The binder covers a mostly helical face of a bacterial YCII-related domain-containing protein, where nonpolar side chains lie among charged ones, bordered by loops and short stretches of strand. All structures here, and all changes in binding, come from prediction, not measurement.

Target sequence: MAQEFMFYIRNSGDAKAALSDDEHLKFIKQCEVYIGQLKSEGKLVAAQPIIREGVVIRKVNNEWTEESIDPTKEVQVGYYHIIADSMSEAVEIAKRNPEFEYVSSASIEIRPVKTKEEQTDFEYPK

Starting design, a 66-residue minibinder: SSYFERYVSDEQAIKFFRKALKKYDDEDTSFARWFYENLSDYYLSKGEEVPEEIKQLFNDYIAEHQ

Computed backbone of the complex, before any changes:
């Protein structure tokens, strides 16, 4: 039975240490190929790059706080929503991601997605 | 990082797209279509449309490959 996973792609703010325009374009092309392969295999639900900007809000003592994301730190820069038969397969799919070839600080956090509730008799096992 | 955050101005985006069409020119136009779609989504995330020059470059490219 196929399972679903999220890939959270992260890198640090120095990840762009001098990629030439040609290297950057090659990275983009390799992303297109990677995504195309996953689509053809029926393994991709969705994927998008995420802009290295944003805010974090919290409620502390019943008051809202807002902090900007620090773009110089490790930040999530993309996600993939993946279909795979196991975590082992999801890990192998993640290892093929072009980010690892071009960005030394790259990481992919792989998380199982809770399947949507079934109609009747559905139970969350945990 | 994002595919396109490095190129923040319309002029830089136009230049980069022109280079992409030239470097990865293919007969089925699949990379150009993928690139254009992603670039359009990026502009949409900012509440904008992709610049007219980019639309024109894309349309001319597709017509050239008919």
């Amino acid at each position: 039975m196929a399972q679903e996973f999220m890939f959270y792609i992260r890198n640090s703010g120095d990840a762009k240490a001098a990629l030439s325009d040609d290297e950057h374009l090659k990275f983009i092309k390799q992303c297109e190929v990677y995504i195309g392969q996953l689509k053809s295999e029926g393994k991709l639900v969705a994927a998008q790059p995420i802009i290295r900007e944003g805010v974090v809000i919290r409620k502390v003592n019943n008051e809202w706080t807002e902090e900007s994301i620090d773009p110089t730190k490790e930040v999530q820069v993309g996600y993939y929503h993946i279909i795979a038969d196991s975590m082992s397969e999801a890990v192998e799919i993640a290892k093929r991601n072009p980010e690892f070839e071009y960005v030394s600080s790259a990481s992919i956090e792989i998380r199982p997605v809770k399947t949507k509730e079934e109609q009747t008799d559905f139970e969350y096992p945990k | 990082s994002s595919y396109f955050e490095r190129y923040v101005s319309d002029e830089q985006a136009i230049k980069f797209f022109r280079k992409a069409l030239k470097k990865y020119d293919d007969e089925d136009t699949s990379f150009a279509r993928w690139f254009y779609e992603n670039l359009s989504d990026y502009y949409l995330s900012k509440g904008e449309e992709v610049p007219e020059e980019i639309k024109q470059l894309f349309n001319d490219y597709i017509a050239e490959h008919q």

Substitutions are always in the binder. Each mutant is built on, and compared with, the incumbent, the best design so far.

## Mutant 1

If Y24→E + F31→Y is made, binding is likely to be far poorer. In the starting design, loop residue Y24 rests on target L25 and K29, while F31, in helix 2, covers target I28, K29 and E32. The mutant has no reliable placement on the target. Both substitutions add polarity to packing positions, and either could be responsible.

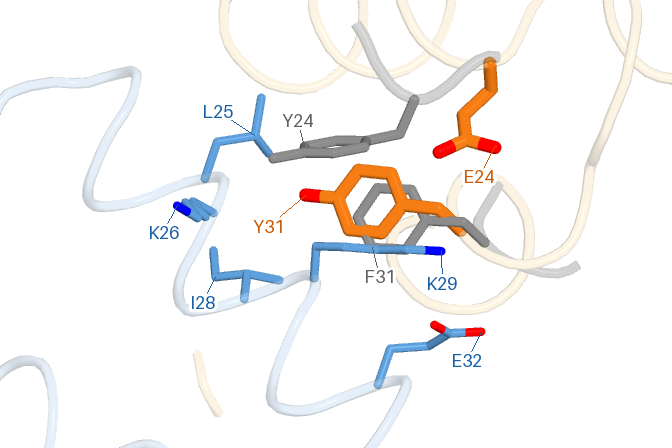
Y24→E + F31→Y overlaid on the earlier pose near target L25, I28, K29 and E32, with old side chains gray, new ones orange and target residues blue. The close-ups each come from a single predicted structure, whose polar contacts are dashed; some don't hold up in repeat predictions, and the text doesn't count them.

## Mutant 2

F35→M is likely beneficial for binding. The helix 2 phenylalanine packs against target I28, whereas methionine only grazes L25 and I28. Lighter contact does not itself explain the gain, though a flexible chain may fit more easily here. This mutant becomes the incumbent.

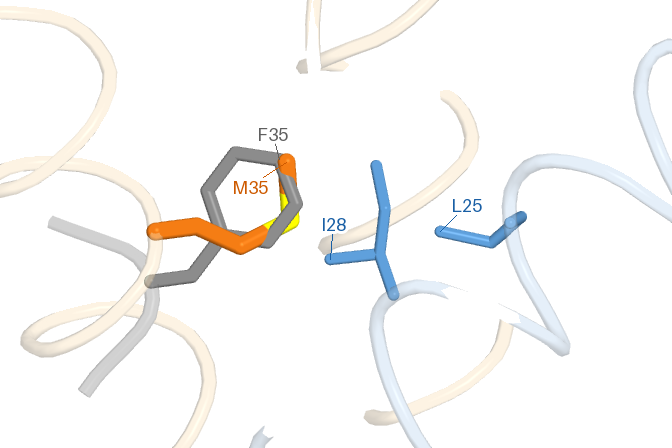
F35→M beside target L25 and I28.

## Mutant 3

With K23→R + F31→Y, binding is expected to decrease sharply. K23, in helix 1, forms a salt bridge with target D22 and leans on L25, which F31 now reaches too. No dependable pose emerges. Arginine preserves the charge, so suspicion falls on the tyrosine hydroxyl, shared with mutant 1, but neither is isolated.

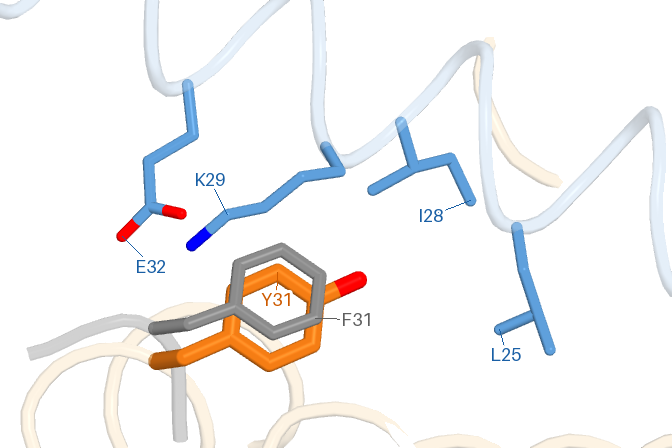
F31→Y among target L25, I28, K29 and E32.

## Mutant 4

If A20→E + K23→R is made, binding is likely to be much poorer. A20, in helix 1, sits against target L25, and the mutant cannot be placed with confidence. Glutamate plausibly crowds that leucine and brings negative charge near target D21 and D22, although K23→R may contribute.

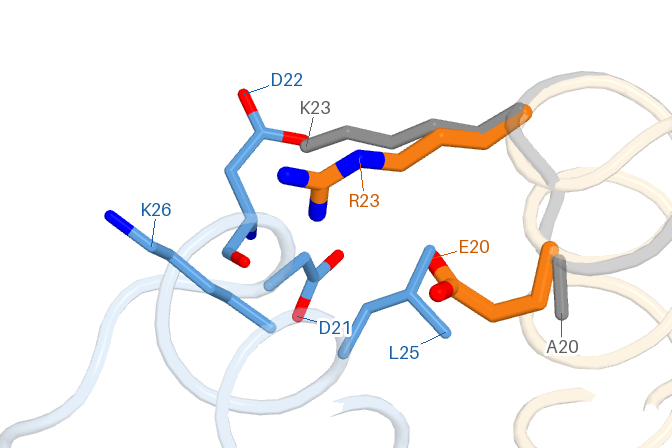
A20→E + K23→R overlaid on the earlier pose near target D21, D22 and L25.

## Mutant 5

Y24→E + F31→L is likely very detrimental to binding. It removes two rings that together cover target L25, I28, K29 and E32, and leaves the pose uncertain. Leucine keeps position 31 nonpolar, but the accompanying glutamate prevents us from judging it separately.

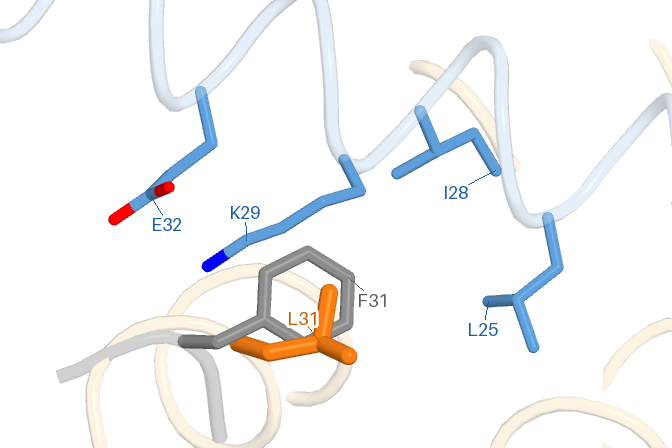
F31→L overlaid on the earlier pose by target L25, I28, K29 and E32.

## Mutant 6

With F31→L alone, binding is expected to fall steeply. This single substitution is enough to leave no credible docked arrangement. Hydrophobicity therefore seems insufficient: a broad, flat ring can probably span target L25, I28 and the aliphatic stems of K29 and E32 as leucine cannot.

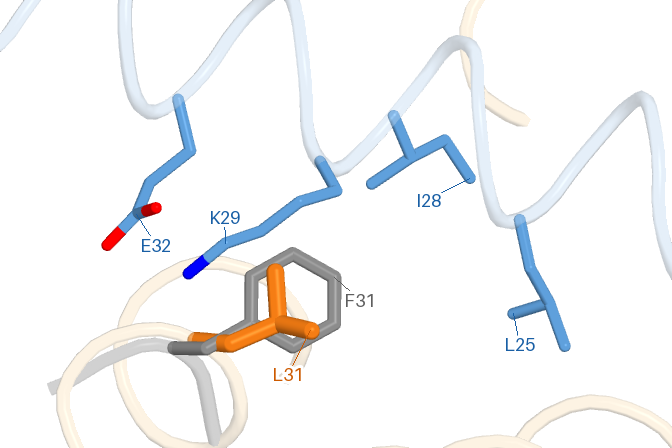
F31→L facing target L25, I28, K29 and E32.

## Mutant 7

If F31→D + N38→W is made, binding is likely to be far poorer. N38, further along helix 2, only brushes target P49, and the mutant finds no convincing pose. Aspartate trades the ring for a negative charge near target E32, which could suffice, leaving the tryptophan's effect unknown.

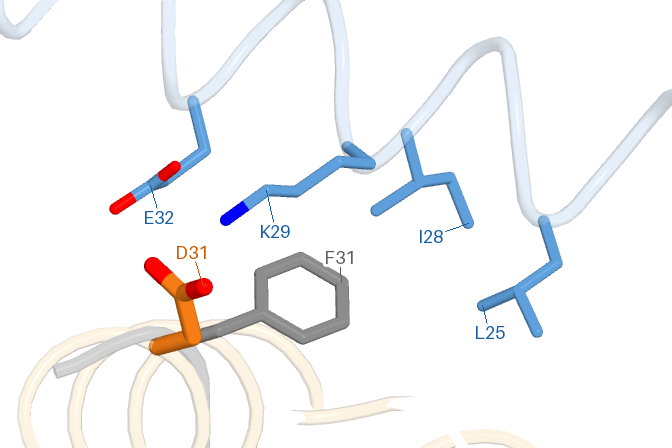
F31→D overlaid on the earlier pose near target I28, K29 and E32.

## Mutant 8

E5→L + Y42→M is likely strongly detrimental to binding. E5, in the N-terminal loop, pairs with the charge of target R52 and hydrogen-bonds to its backbone; leucine can do neither. Y42, in helix 2, skims target I51. Neither replacement holds a lasting contact, and binder Y3 loses its hold on target H24, I28 and C31, suggesting the loop has loosened.

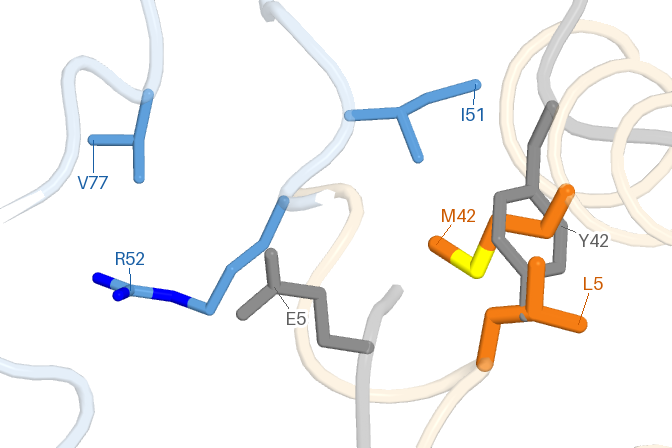
E5→L + Y42→M near target I51, R52 and V77.

## Mutant 9

With F16→I + F31→N, binding is expected to decrease greatly. F16, in helix 1, lies on target L25 and I28, a patch it shares with F31. With both rings gone, no trustworthy pose remains. Small, polar asparagine at position 31 could account for that, so we learn little about isoleucine.

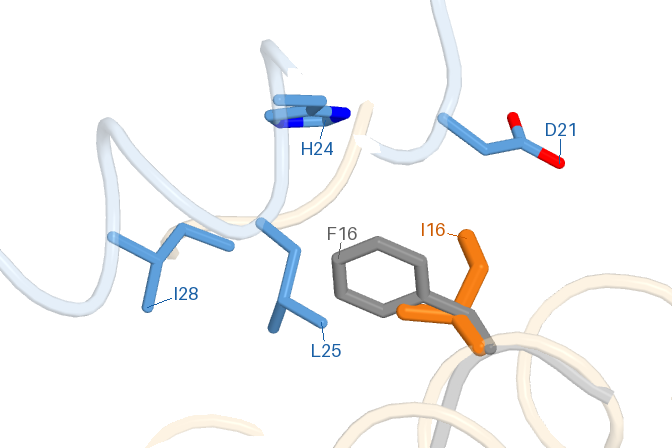
F16→I overlaid on the earlier pose by target H24, L25 and I28.

## Mutant 10

If Y3→H + S45→M is made, binding is likely to be poorer. Y3, in the N-terminal loop, packs against target F27, I28, C31 and P49. Histidine keeps the backbone hydrogen bond to target H24 but loses C31 and P49. Methionine in helix 2 firms up a glancing contact with target I51, apparently too little to offset the smaller, more polar ring.

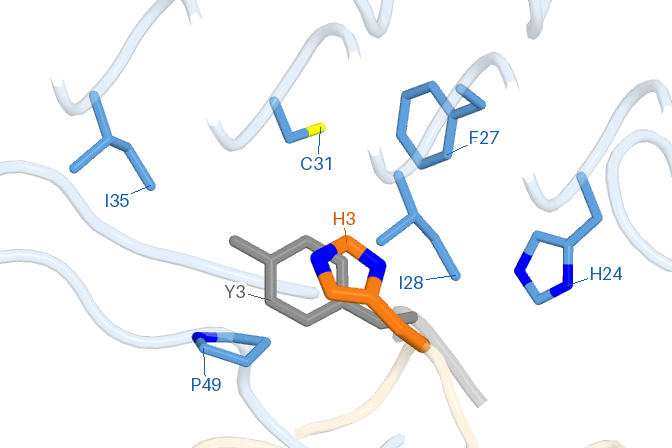
Y3→H among target H24, F27, I28, C31 and P49.

## Mutant 11

F16→L + W34→F is likely beneficial for binding. L16 keeps target L25 and exchanges I28 for D21. In helix 2, F34 retains tryptophan's contacts with target I28 and E32 and adds I35, so the smaller ring may seat better.

Elsewhere, binder S1 and S2 gain hydrogen bonds to target E99 and V77, and binder K15 pairs with target D21. Binder E5 loses its bond to the target R52 backbone, and binder R6 its links to target L19 and D21. Credit cannot be divided, and both substitutions enter the incumbent.

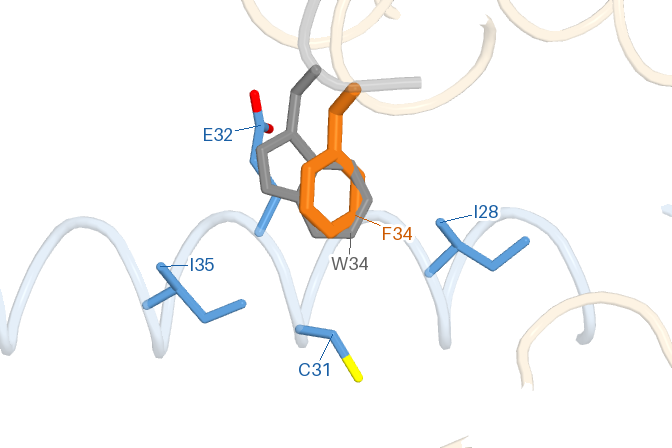
W34→F beside target I28, C31, E32 and I35.

## Mutant 12

With S30→N + F31→I, binding is expected to drop substantially. Both helix 2 residues hydrogen-bond to target E32 in the incumbent, F31 through its backbone. Asparagine scarcely reaches E32, and isoleucine keeps only target I28 and K29. Binder K19 and K23 also lose target L25 and D22, respectively. An aliphatic chain again seems a poor stand-in for the ring, though asparagine may share the blame.

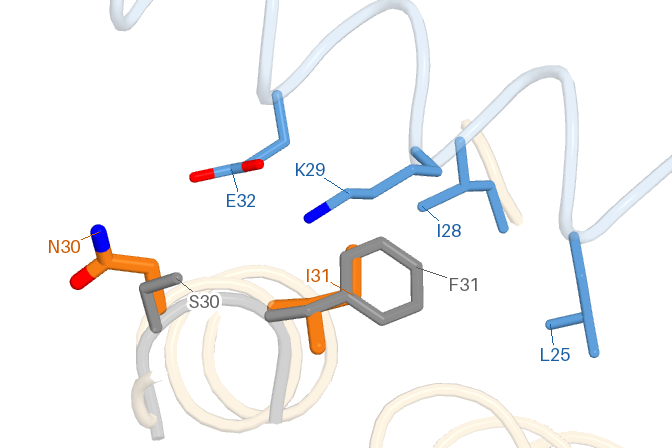
F31→I + S30→N near target I28, K29 and E32.

## Mutant 13

If F4→I + E5→A is made, binding is likely to be poorer. In the N-terminal loop, F4 packs on target I28 and E5 now pairs with target K16. The replacements make only faint contacts, isoleucine with target H24 and I28, alanine with target D14 and H24. Binder Y3 also leaves I28, so lost packing and lost charge may both matter.

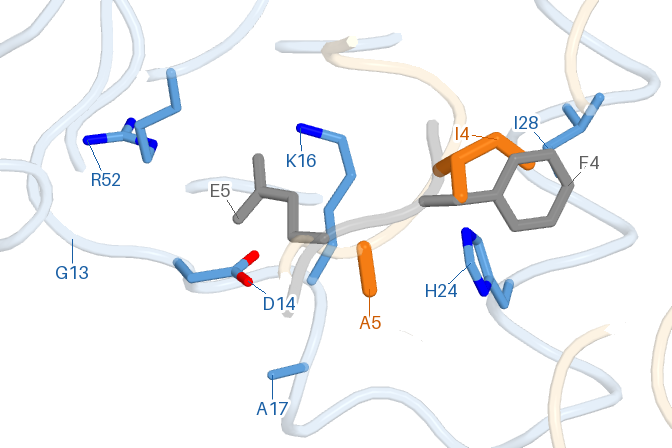
F4→I + E5→A near target D14, K16, H24 and I28.

## Mutant 14

Y3→L is likely detrimental to binding. Leucine preserves the backbone bond to target H24 and the packing on F27, I28 and C31, but misses P49. Binder A20 also leaves target L25, and binder E5 approaches the like-charged target D14. As with histidine, the shorter side chain appears to fill this site less well.

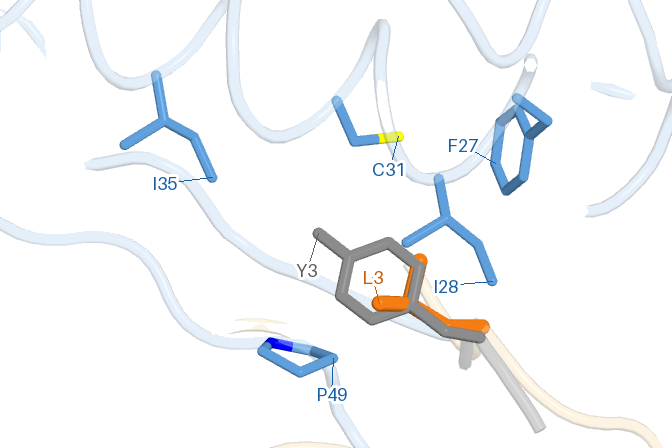
Y3→L among target F27, I28, C31 and P49.

## Mutant 15

With S2→M + F34→R, binding is expected to decrease markedly. S2, near the N-terminus, makes backbone hydrogen bonds to target K16 and V77; methionine instead lies on target Q48, P49 and Y80. R34 gains a salt bridge with target E32 but gives up I28 and I35. The binder shifts, and its Y3 loses target F27 and C31. The new contacts seem a poor trade for that nonpolar packing.

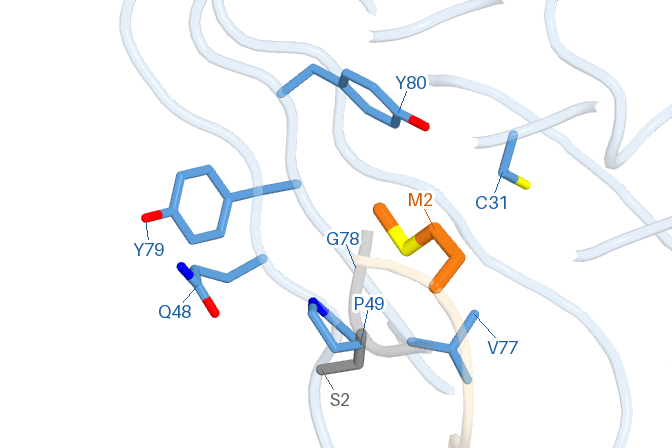
S2→M near target Q48, P49, V77 and Y80, with the old binder overlaid on the new pose.

## Mutant 16

If E5→A + Y24→F is made, binding is likely to be poorer. Alanine exchanges the salt bridge with target K16 for contact with A17, and binder S2 loses its bond to target V77. F24 keeps target K29 but not L25. Every mutant lacking E5 has fared worse, hinting that its charge helps, though each carries a second substitution.

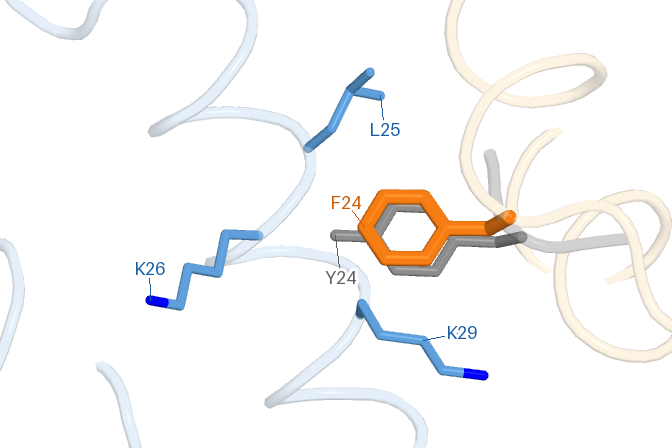
Y24→F beside target L25, K26 and K29.

## Mutant 17

A13→L + E27→D is likely beneficial for binding. Neither position 13, in helix 1, nor position 27, in a loop, steadily touches the target before or after. Binder E5 returns to target I51 and R52, while binder F4 loses target I28, K15 its salt bridge, and F31 its backbone bond. These contacts do not clearly explain the gain, which may arise within the binder's fold. The pair joins the incumbent.

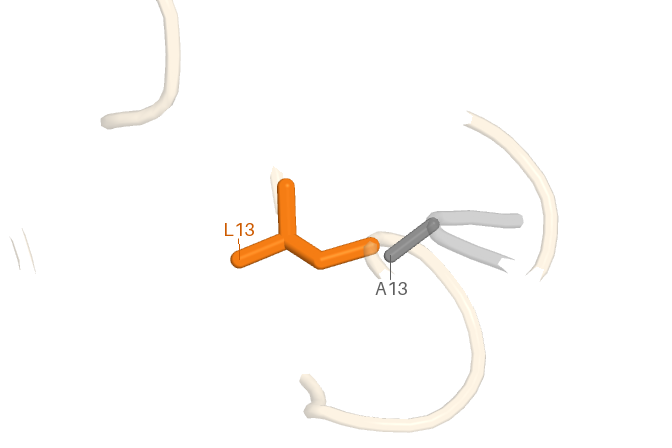
A13→L, with no target residue close enough to draw.

## Mutant 18

With K19→L + K23→M, binding is expected to stay about level. In helix 1, K19 pairs with target D22 and lies on L25, while K23 only grazes D22. Leucine packs against target D21 and L25, methionine against D22 and L25, and binder F31 regains L25. Added packing plausibly balances the lost salt bridge, and the incumbent stays.

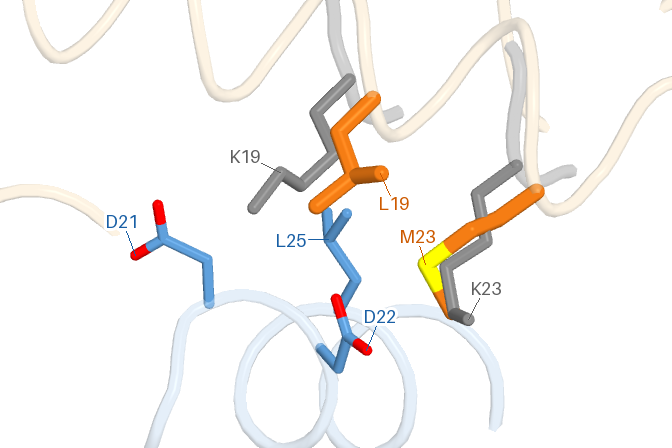
K19→L + K23→M by target D21, D22 and L25.

## What the predictions favor

The best design is mutant 17, carrying A13→L + F16→L + E27→D + W34→F + F35→M. It has a confidently modelled interface and is predicted to bind far better than the start.

Final sequence: SSYFERYVSDEQLIKLFRKALKKYDDDDTSFARFMYENLSDYYLSKGEEVPEEIKQLFNDYIAEHQ

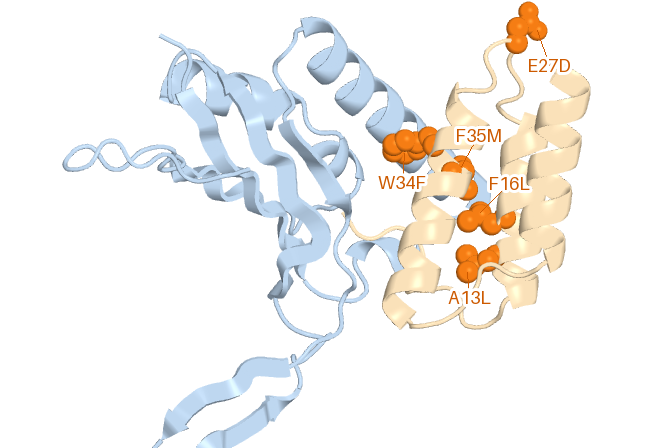
The final complex, with the target pale blue, the binder pale orange and side chains that differ from the start as orange spheres.

The predictions favor nonpolar cover over target L25 and I28. On the binder, keep F31 across target I28, K29 and E32, and Y3 against target F27, I28 and C31; leucine alone is unfavorable at either position. Around them, bigger is not always better: M35 is preferred to phenylalanine, and L16 with F34 to the larger originals.

At the rim, the models favor polar partners: binder E5 with target R52, binder R6 and Y7 with target D21, and binder S30 with target E32, alongside backbone bonding from binder S2 to target V77. Binder positions 19 and 23 accept either lysines or a nonpolar pair. Avoid replacing F31 or shortening Y3 and, on weaker evidence from paired substitutions, avoid removing E5 or putting charge at binder packing positions 20, 24 and 34.